# Substitutions in an antibody Fv against a Vibrio DUF6538 domain-containing protein

Target sequence: MYLFKHPSSVYYTRVNFPSSLQKKGYPTEKRISLLTKERKLAIIRNLEMTAHLKGLFIDLLKDPDMDFYTCSTSIVVVN

Starting Fv: VH: QVQLQESGPGLVKPSETLSLTCTVSGGSISFSDAEWTWIRQSPGKGLEWIGHILGEGVTYYNPSLKSRLTISIDTSKTQFSLKLSSVTAADTAIYYCVRISSNTMDMIWGQGTMVTVSS VL: DIQMTQSPSSLSASVGDRVTITCQASQDIDDDLNWYQQKPGKAPKLLIYDATSLETGVPSRFSGSGSGTDFTFTISSLQPEDIATYFCQHTYGDTSAFGGGTKVEIK

Backbone model:
């Protein structure tokens, strides 16, 4: 997973699904917004998101009833 | 496929508020998978970016419009909207709503709606 | 506001020609510049982002260069399907603006 700057200058975490999850029907990749155009904040949020998603992938492999799209992100941006 | 359609009054009086709604339809709609954008074009002039809203509610506005501009999302109605207060003849344009995919960067444009500011 | 000056406004070239389009920003915008292709009656399509990065699926004959205030878009060998209007767009800071466009035609 790595930091990606969208052409709008909004930063995203680029999620690469492991092949074991791709065999269960998940895509090769997905981009999850870090909800900021500020690079320093995006780097911090990307580290937090990466750690969260690594834990989530472990849980998805263990539980066939769990769905990534219902529990995949928890970053909440306060304006 | 996802489709966008602008709606709102085609004629607005000077000093009033221009209010447009973009209705999003087709397929399974996720507001967090895109940047929801307003762009306008004056006859004989180029494209002008108005602003965008992220599905989580974060907004970015053109500085020349920011003091008069609100963009919002209503997920329950699958809509996002534009409000531009204190309009003048300079705000006469074709207004487009645009979905810019976070994943593919593909753009889906509405058909556009002409808004005229006149007495 | 940051203004984008795009030139030329139109051009004609032969198939196989090298085509060059320029955009100049009124202030330094780093590499926060995109290039779009728009065919008549179609939505714009992103070709190049961050001045030099080629979007997935875009042919390698398209390229971008520059940083700061002066930017160049190049088609190394013009093809018949490249007839379109091309736009630059800056995304510097919290705002954006488009260039006036360049209509590309085949002689």
């Amino acid at each position: 997973m790595y930091l990606f700057k969208h052409p709008s200058s909004v930063y995203y975490t680029r999620v690469n699904f492991p092949s074991s999850l791709q065999k269960k029907g998940y895509p090769t990749e997905k981009r999850i917004s870090l909800l900021t155009k500020e690079r320093k904040l995006a780097i911090i949020r990307n580290l937090e998101m990466t750690a969260h998603l690594k834990g989530l992938f472990i849980d998805l492999l263990k539980d066939p009833d769990m769905d990534f799209y219902t529990c995949s992100t928890s970053i909440v941006v306060v304006n | 496929q996802v489709q966008l359609q602008e709606s709102g009054p085609g004629l607005v009086k000077p000093s009033e508020t221009l209010s447009l709604t973009c209705t999003v339809s087709g397929g399974s709609i996720s507001f967090s998978d895109a940047e929801w954008t307003w762009i306008r074009q004056s006859p004989g002039k180029g494209l002008e970016w108005i602003g965008h809203i992220l599905g989580e509610g974060v907004t970015y506005y053109n500085p020349s419009l920011k003091s008069r501009l609100t963009i919002s999302i209503d997920t329950s109605k699958t809509q996002f909207s534009l409000k531009l207060s204190s309009v003048t003849a300079a705000d006469t344009a074709i207004y487009y709503c645009v979905r810019i995919s976070s994943n593919t960067m593909d753009m889906i444009w509405g058909q556009g709606t002409m808004v005229t500011v006149s007495s | 506001d940051i203004q984008m000056t795009q030139s030329p406004s139109s051009l004609s070239a032969s198939v196989g020609d090298r085509v060059t389009i320029t955009c100049q920003a009124s202030q330094d915008i780093d590499d926060d510049l995109n290039w779009y292709q728009q065919k008549p009656g179609k939505a714009p399509k992103l070709l190049i982002y961050d001045a030099t990065s080629l979007e997935t699926g875009v042919p390698s004959r398209f390229s971008g260069s520059g940083s700061g205030t002066d930017f160049t878009f190049t088609i190394s060998s013009l093809q018949p399907e490249d007839i379109a209007t091309y736009f630059c767009q800056h995304t510097y800071g919290d705002t954006s603006a488009f260039g006036g466009g360049t209509k590309v035609e085949i002689k």

The site on this DUF6538 domain-containing protein centres on target residues F4 to Y12, where two strands are joined by a loop at P7 and S8. Next to them lie the strand from K30 to S33 and the loop from L35 to K37. Binder residues are labelled HC (heavy chain) or LC (light chain), and numbering is sequential along each chain.

All structures and effects on binding described here are computed rather than measured, and may be mistaken. Each design is built on and compared with the parent sequence, the best one up to that point.

## Around target S8, V10 and L35

The design HC L54->D / LC T91->D / LC G93->H scores below the parent sequence and is set aside. In the parent, HC L54 in CDR2 rests against target V10 and L35. LC T91 in CDR3 hydrogen-bonds to target S9 and the P7 backbone, while LC G93 only grazes target K37. The variant cannot be placed reliably on the target. Putting carboxylates at a nonpolar contact and at a neutral hydrogen-bonding site may be costly, but the substitutions cannot be judged separately.

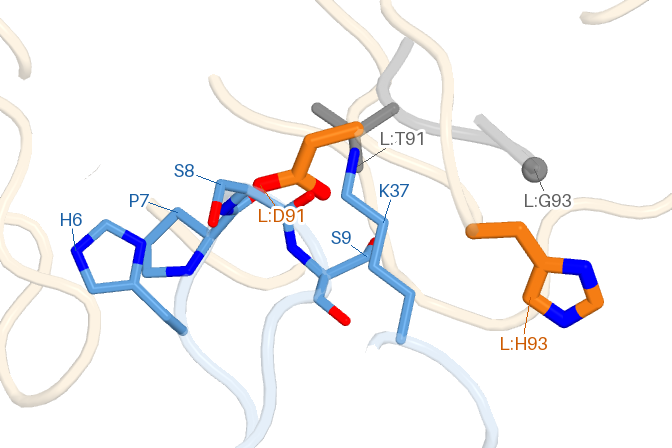
LC T91->D and LC G93->H are overlaid on the parent pose near target H6, P7, S8, S9 and K37, with old side chains gray, new ones orange and target residues blue. Each close-up shows one of several predicted models, with close polar atoms joined by dashes; the discussion ignores those that don't recur across predictions.

HC A34->S, in CDR1, scores above the parent sequence and replaces it. Neither alanine nor serine makes a lasting contact with the target. Nearby, HC M105 gains contact with target H6, while HC E35 stops lying against that residue. The hydroxyl may adjust the loop indirectly, though the contacts do not explain the gain.

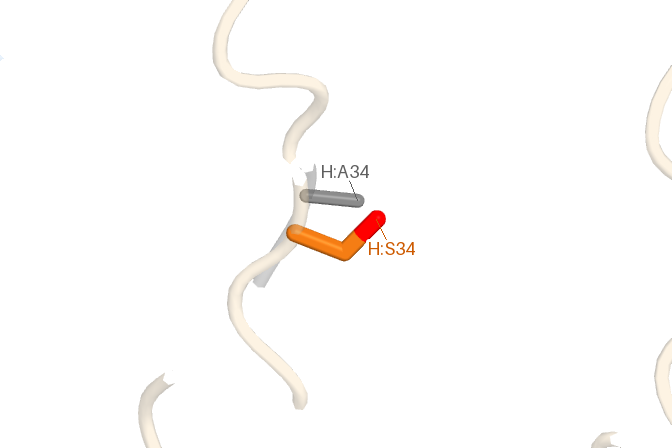
HC A34->S is shown, with no target residue close enough to be drawn.

With HC E35->R / LC T91->S / LC G93->H, the design falls far below the parent sequence and is discarded. HC E35 in CDR1 hydrogen-bonds to target H6, S8 and Y12 in the parent and lies against V10. Arginine reverses its charge and replaces hydrogen-bond acceptors with donors, while serine at LC 91 removes a methyl group beside target S8. Disruption around HC 35 is a plausible cause, but the modelled pose is unreliable and no substitution is isolated.

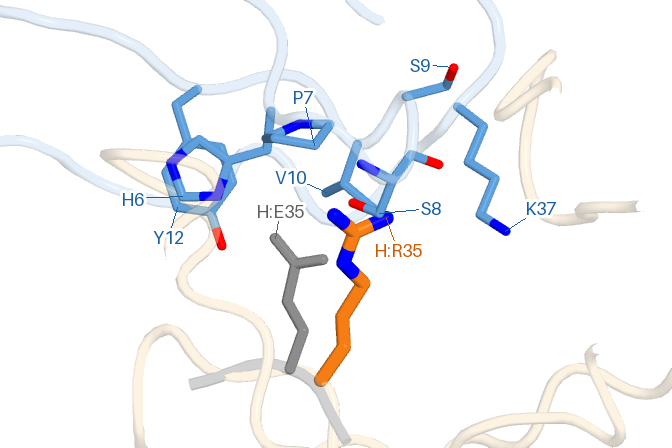
HC E35->R is overlaid on the parent pose among target H6, P7, S8, S9, V10, Y12 and K37.

HC L54->N scores far below the parent sequence, so leucine stays. Asparagine is similar in size but presents a polar amide where leucine meets target V10 and L35. No dependable pose emerges. Since this substitution is made alone, it suggests that the patch needs a nonpolar partner, in keeping with the earlier design carrying aspartate here.

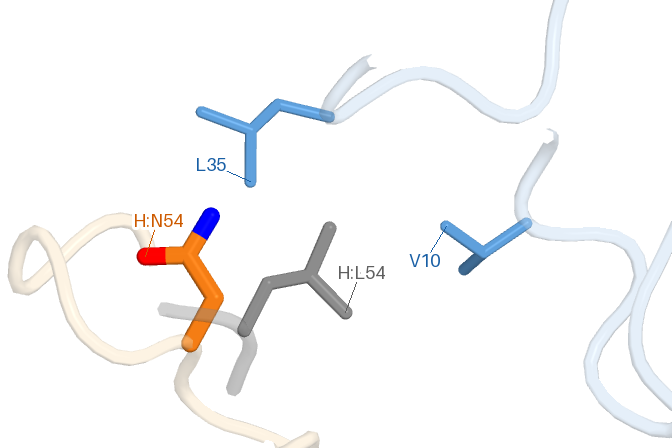
HC L54->N is overlaid on the parent pose beside target V10 and L35.

## The target K5–P7 segment and K30–R31 strand

The combination HC D33->E / HC N103->D / LC D50->Y scores above the parent sequence, and all three substitutions are carried forward. HC D33 in CDR1 and HC N103 in CDR3 make only marginal contact with target K30 in the parent. The longer glutamate and the newly charged aspartate both form salt bridges with it, and HC D103 also hydrogen-bonds to the target R31 backbone.

In CDR2, LC 50 gives up a salt bridge with target K5. Its tyrosine instead hydrogen-bonds to the K5 backbone and lies against target H6 and P7. Elsewhere, HC S102 loses its hydrogen bond to target Y12. Better charge pairing and the added aromatic surface could both contribute, and the credit belongs to the set.

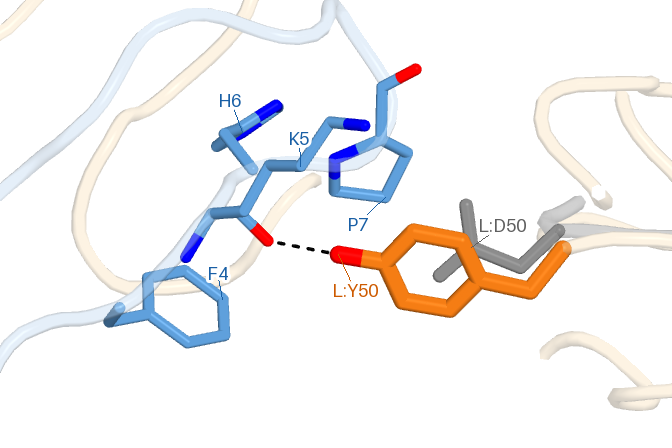
LC D50->Y is shown with target F4, K5, H6 and P7, with the old binder overlaid on the new pose.

HC I100->P, in CDR3, scores above the parent sequence and is adopted. Isoleucine scarcely reaches target H6, whereas proline sits against it. The pose also shifts: HC S28 meets target Y69, and HC E33 gains contact with target I32 and a backbone-to-backbone hydrogen bond with S33. HC E56 lets go of target L35 and S74. Proline restricts the backbone, so it may favor a loop shape that seats CDR1 better as well.

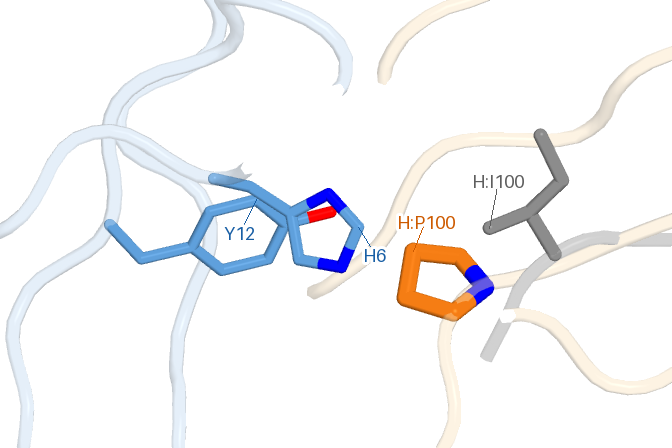
HC I100->P is shown with target H6 and Y12.

The framework substitution LC Y49->F scores level with the parent sequence, which is retained. Both rings lie against target P7. Aromatic faces pair well with proline, and the tyrosine hydroxyl appears to add little here.

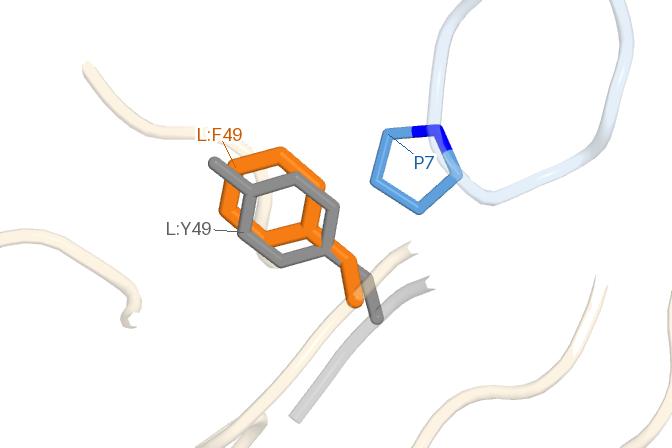
LC Y49->F is shown beside target P7.

HC S102->K, in CDR3, scores below the parent sequence and is dropped. Serine makes a hydrogen bond through its backbone to target R31, which the lysine hardly touches. The neighbouring bond from HC S101 to R31 also disappears, as does the contact of LC Y50 with target P7. A long, positive side chain may be hard to accommodate in a loop that runs beside target K30 and R31.

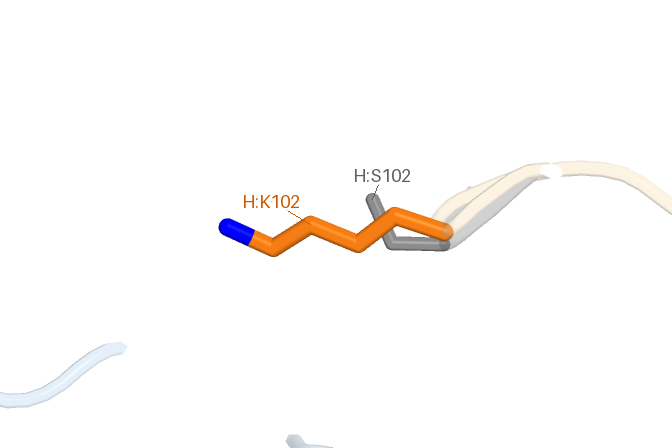
HC S102->K is shown, with no target residue within drawing range.

## Target K37, Y12 and L35

For HC H52->D, in CDR2, the outcome is below the parent sequence, and histidine is kept. Histidine both hydrogen-bonds to target K37 and lies along it, whereas aspartate forms a salt bridge with it. Meanwhile HC E33 loses its own salt bridge with target K30 and its contact with I32, and HC S28 leaves target Y69. The new charge pair apparently does not make up for the lost ring contact and the loosened CDR1.

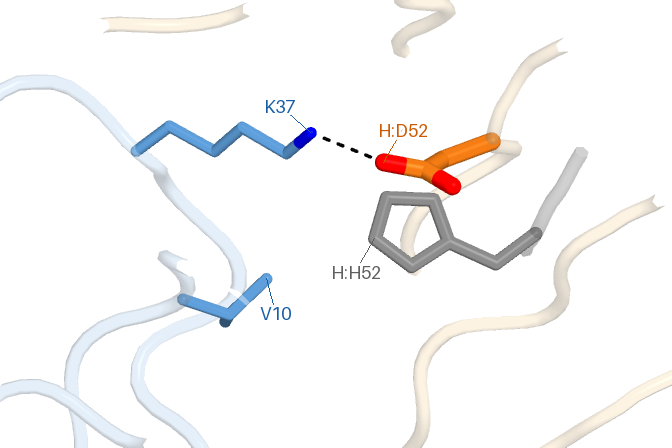
HC H52->D is shown with target V10 and K37.

HC E35->W lands far below the parent sequence and is not retained. Glutamate hydrogen-bonds to target S8 and Y12. Tryptophan keeps a bond to Y12 and spreads over target H6, S8 and V10, but loses the bond to S8. HC E33 also parts from target I32 and S33, and HC S28 from Y69. Together with the arginine-containing design, this suggests that the position suits a carboxylate better than a larger side chain that donates hydrogen bonds.

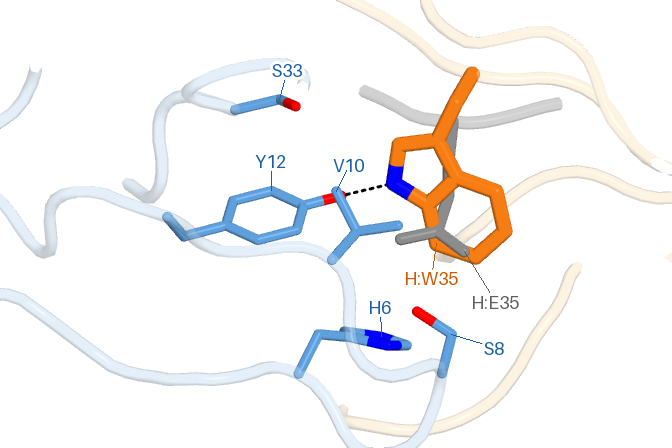
HC E35->W is shown among target H6, S8, V10, Y12 and S33.

The design HC V58->I / HC T104->I / LC D94->N scores about the same as the parent sequence, which stays in place. In CDR2, the larger HC I58 reaches target L35, which valine only brushes, but HC L54 loses contact with target T36. The two CDR3 positions keep their backbone hydrogen bonds, HC 104 to target R31 and LC 94 to target K37. Such bonds need no particular side chain, which may explain the tolerance, although opposing effects could also cancel.

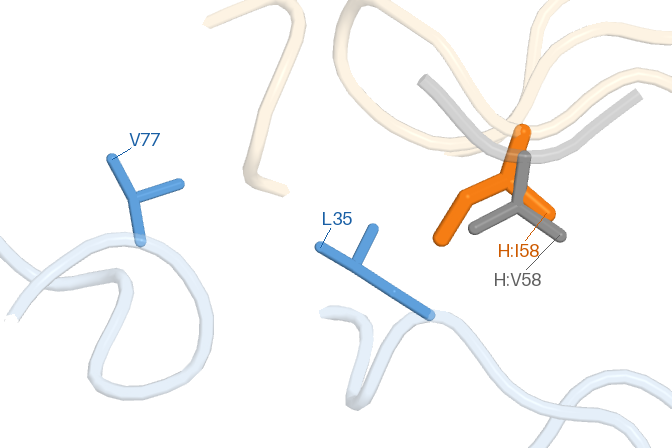
HC V58->I is shown with target L35 and V77.

## The flanks of target H6, P7 and V10

HC D106->Q, in CDR3, scores below the parent sequence and is not kept. Both side chains have only slight contact with target H6, and the changes appear elsewhere. HC E35 and LC L46 gain contacts, but HC E33 loses target K30 and I32, and HC S28 loses Y69. Aspartate may help shape the loop, a role that its target contacts do not reveal.

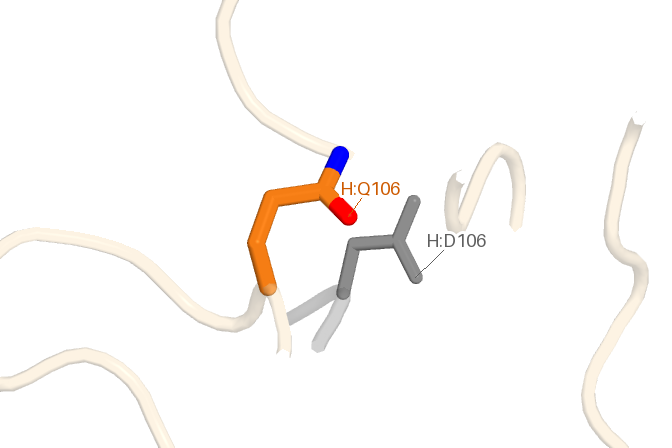
HC D106->Q is shown, with no target residue near enough to appear.

At the same position, HC D106->L scores far below the parent sequence, so aspartate remains. Leucine likewise only skims target H6. HC S28 again leaves target Y69, while HC L54 loses target T36 and HC Y60 loses K37. The two results suggest an indirect need for a short, acidic side chain, with a polar amide tolerated better than a hydrocarbon.

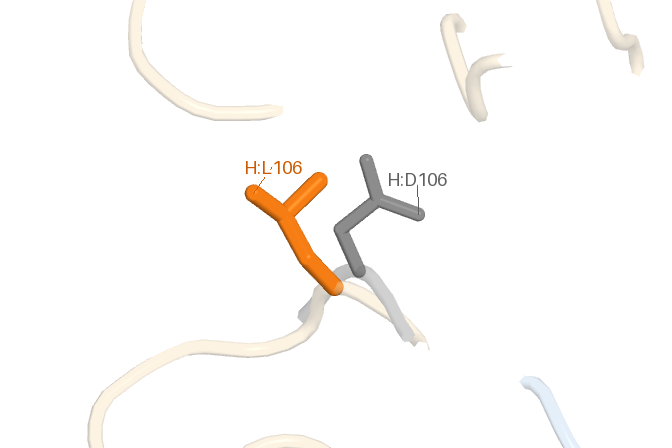
HC D106->L is shown without any target residue, as none lies close enough.

LC Y49->N scores below the parent sequence and is set aside. Asparagine still touches target P7, but the pose moves. HC E33 trades its contacts with target K30 and I32 for one with S74, and HC S28 comes away from target Y69. Given that phenylalanine is tolerated, the broad ring is probably what helps hold the binder's orientation.

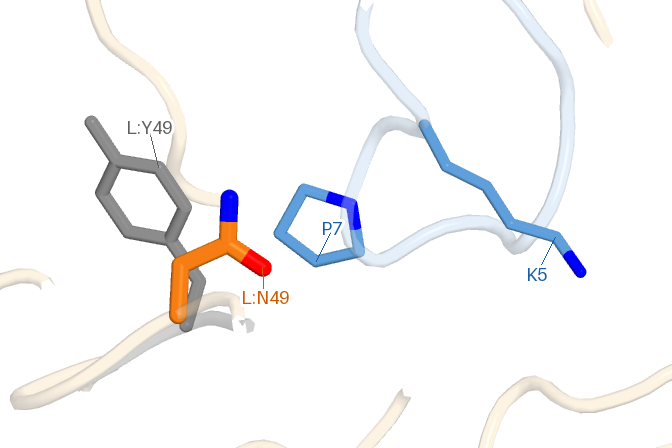
LC Y49->N is shown with target K5 and P7, with the old binder overlaid on the new pose.

HC L54->Y / LC Y49->F / LC Y50->D scores below the parent sequence and is not adopted. HC Y54 still meets target V10 and L35 but no longer T36, and HC H52 and HC Y60 lose target K37. LC F49 stays against target P7. Returning LC 50 to aspartate removes its contacts with target K5 and P7 and its hydrogen bonds to the K5 and H6 backbone. Because LC Y49->F alone makes little difference, the other two substitutions are the likelier causes, but they cannot be separated.

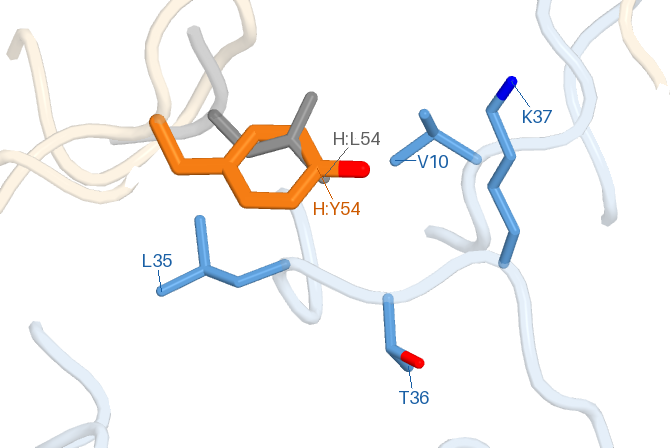
HC L54->Y is shown with target V10, L35, T36 and K37.

## The interface as a whole

The best design carries HC D33->E / HC A34->S / HC I100->P / HC N103->D / LC D50->Y. It scores far above the starting Fv, and its interface is predicted with moderate confidence.

Final Fv: VH: QVQLQESGPGLVKPSETLSLTCTVSGGSISFSESEWTWIRQSPGKGLEWIGHILGEGVTYYNPSLKSRLTISIDTSKTQFSLKLSSVTAADTAIYYCVRPSSDTMDMIWGQGTMVTVSS VL: DIQMTQSPSSLSASVGDRVTITCQASQDIDDDLNWYQQKPGKAPKLLIYYATSLETGVPSRFSGSGSGTDFTFTISSLQPEDIATYFCQHTYGDTSAFGGGTKVEIK

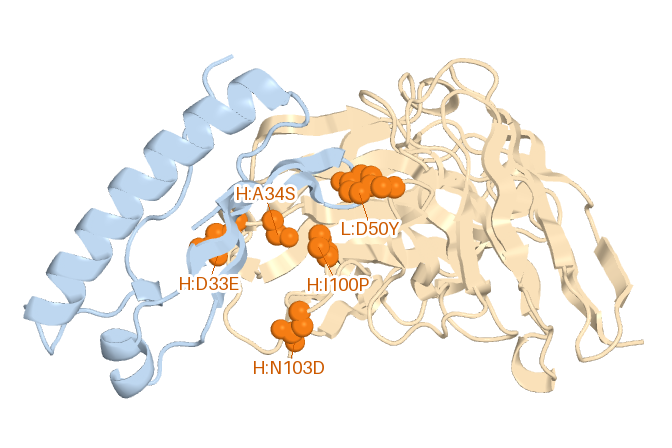
The whole final complex is shown with the target pale blue, the binder pale orange and the side chains that differ from the start as orange spheres.

Around target K5 to P7, the predictions favor an aromatic ring at LC 49 and proline at HC 100. Tyrosine at LC 50 also fits here, although it is never changed alone. In the modelled complex, LC D32 pairs with target K5, HC M105 covers F4 and P7, and LC T91 hydrogen-bonds to the P7–S9 segment.

On the rest of the site, they favor glutamate at HC 35 for target S8 and Y12, leucine at HC 54 for V10 and L35, and histidine at HC 52 for K37. HC E33 supplies the salt bridge to target K30; that of HC D103, introduced with it, is not evident in the final pose. The HC CDR3 backbone bonds to target R31, with serine preferred to lysine at HC 102. Serine at HC 34 and aspartate at HC 106 seem to help indirectly.

The predictions disfavor a small polar residue at HC 54, bulk at HC 35, loss of the LC 49 ring and neutral replacements at HC 106. They also caution against judging a substitution by one new contact, since several lower-scoring designs gain locally while HC CDR1 loses contact with target K30, I32 or Y69.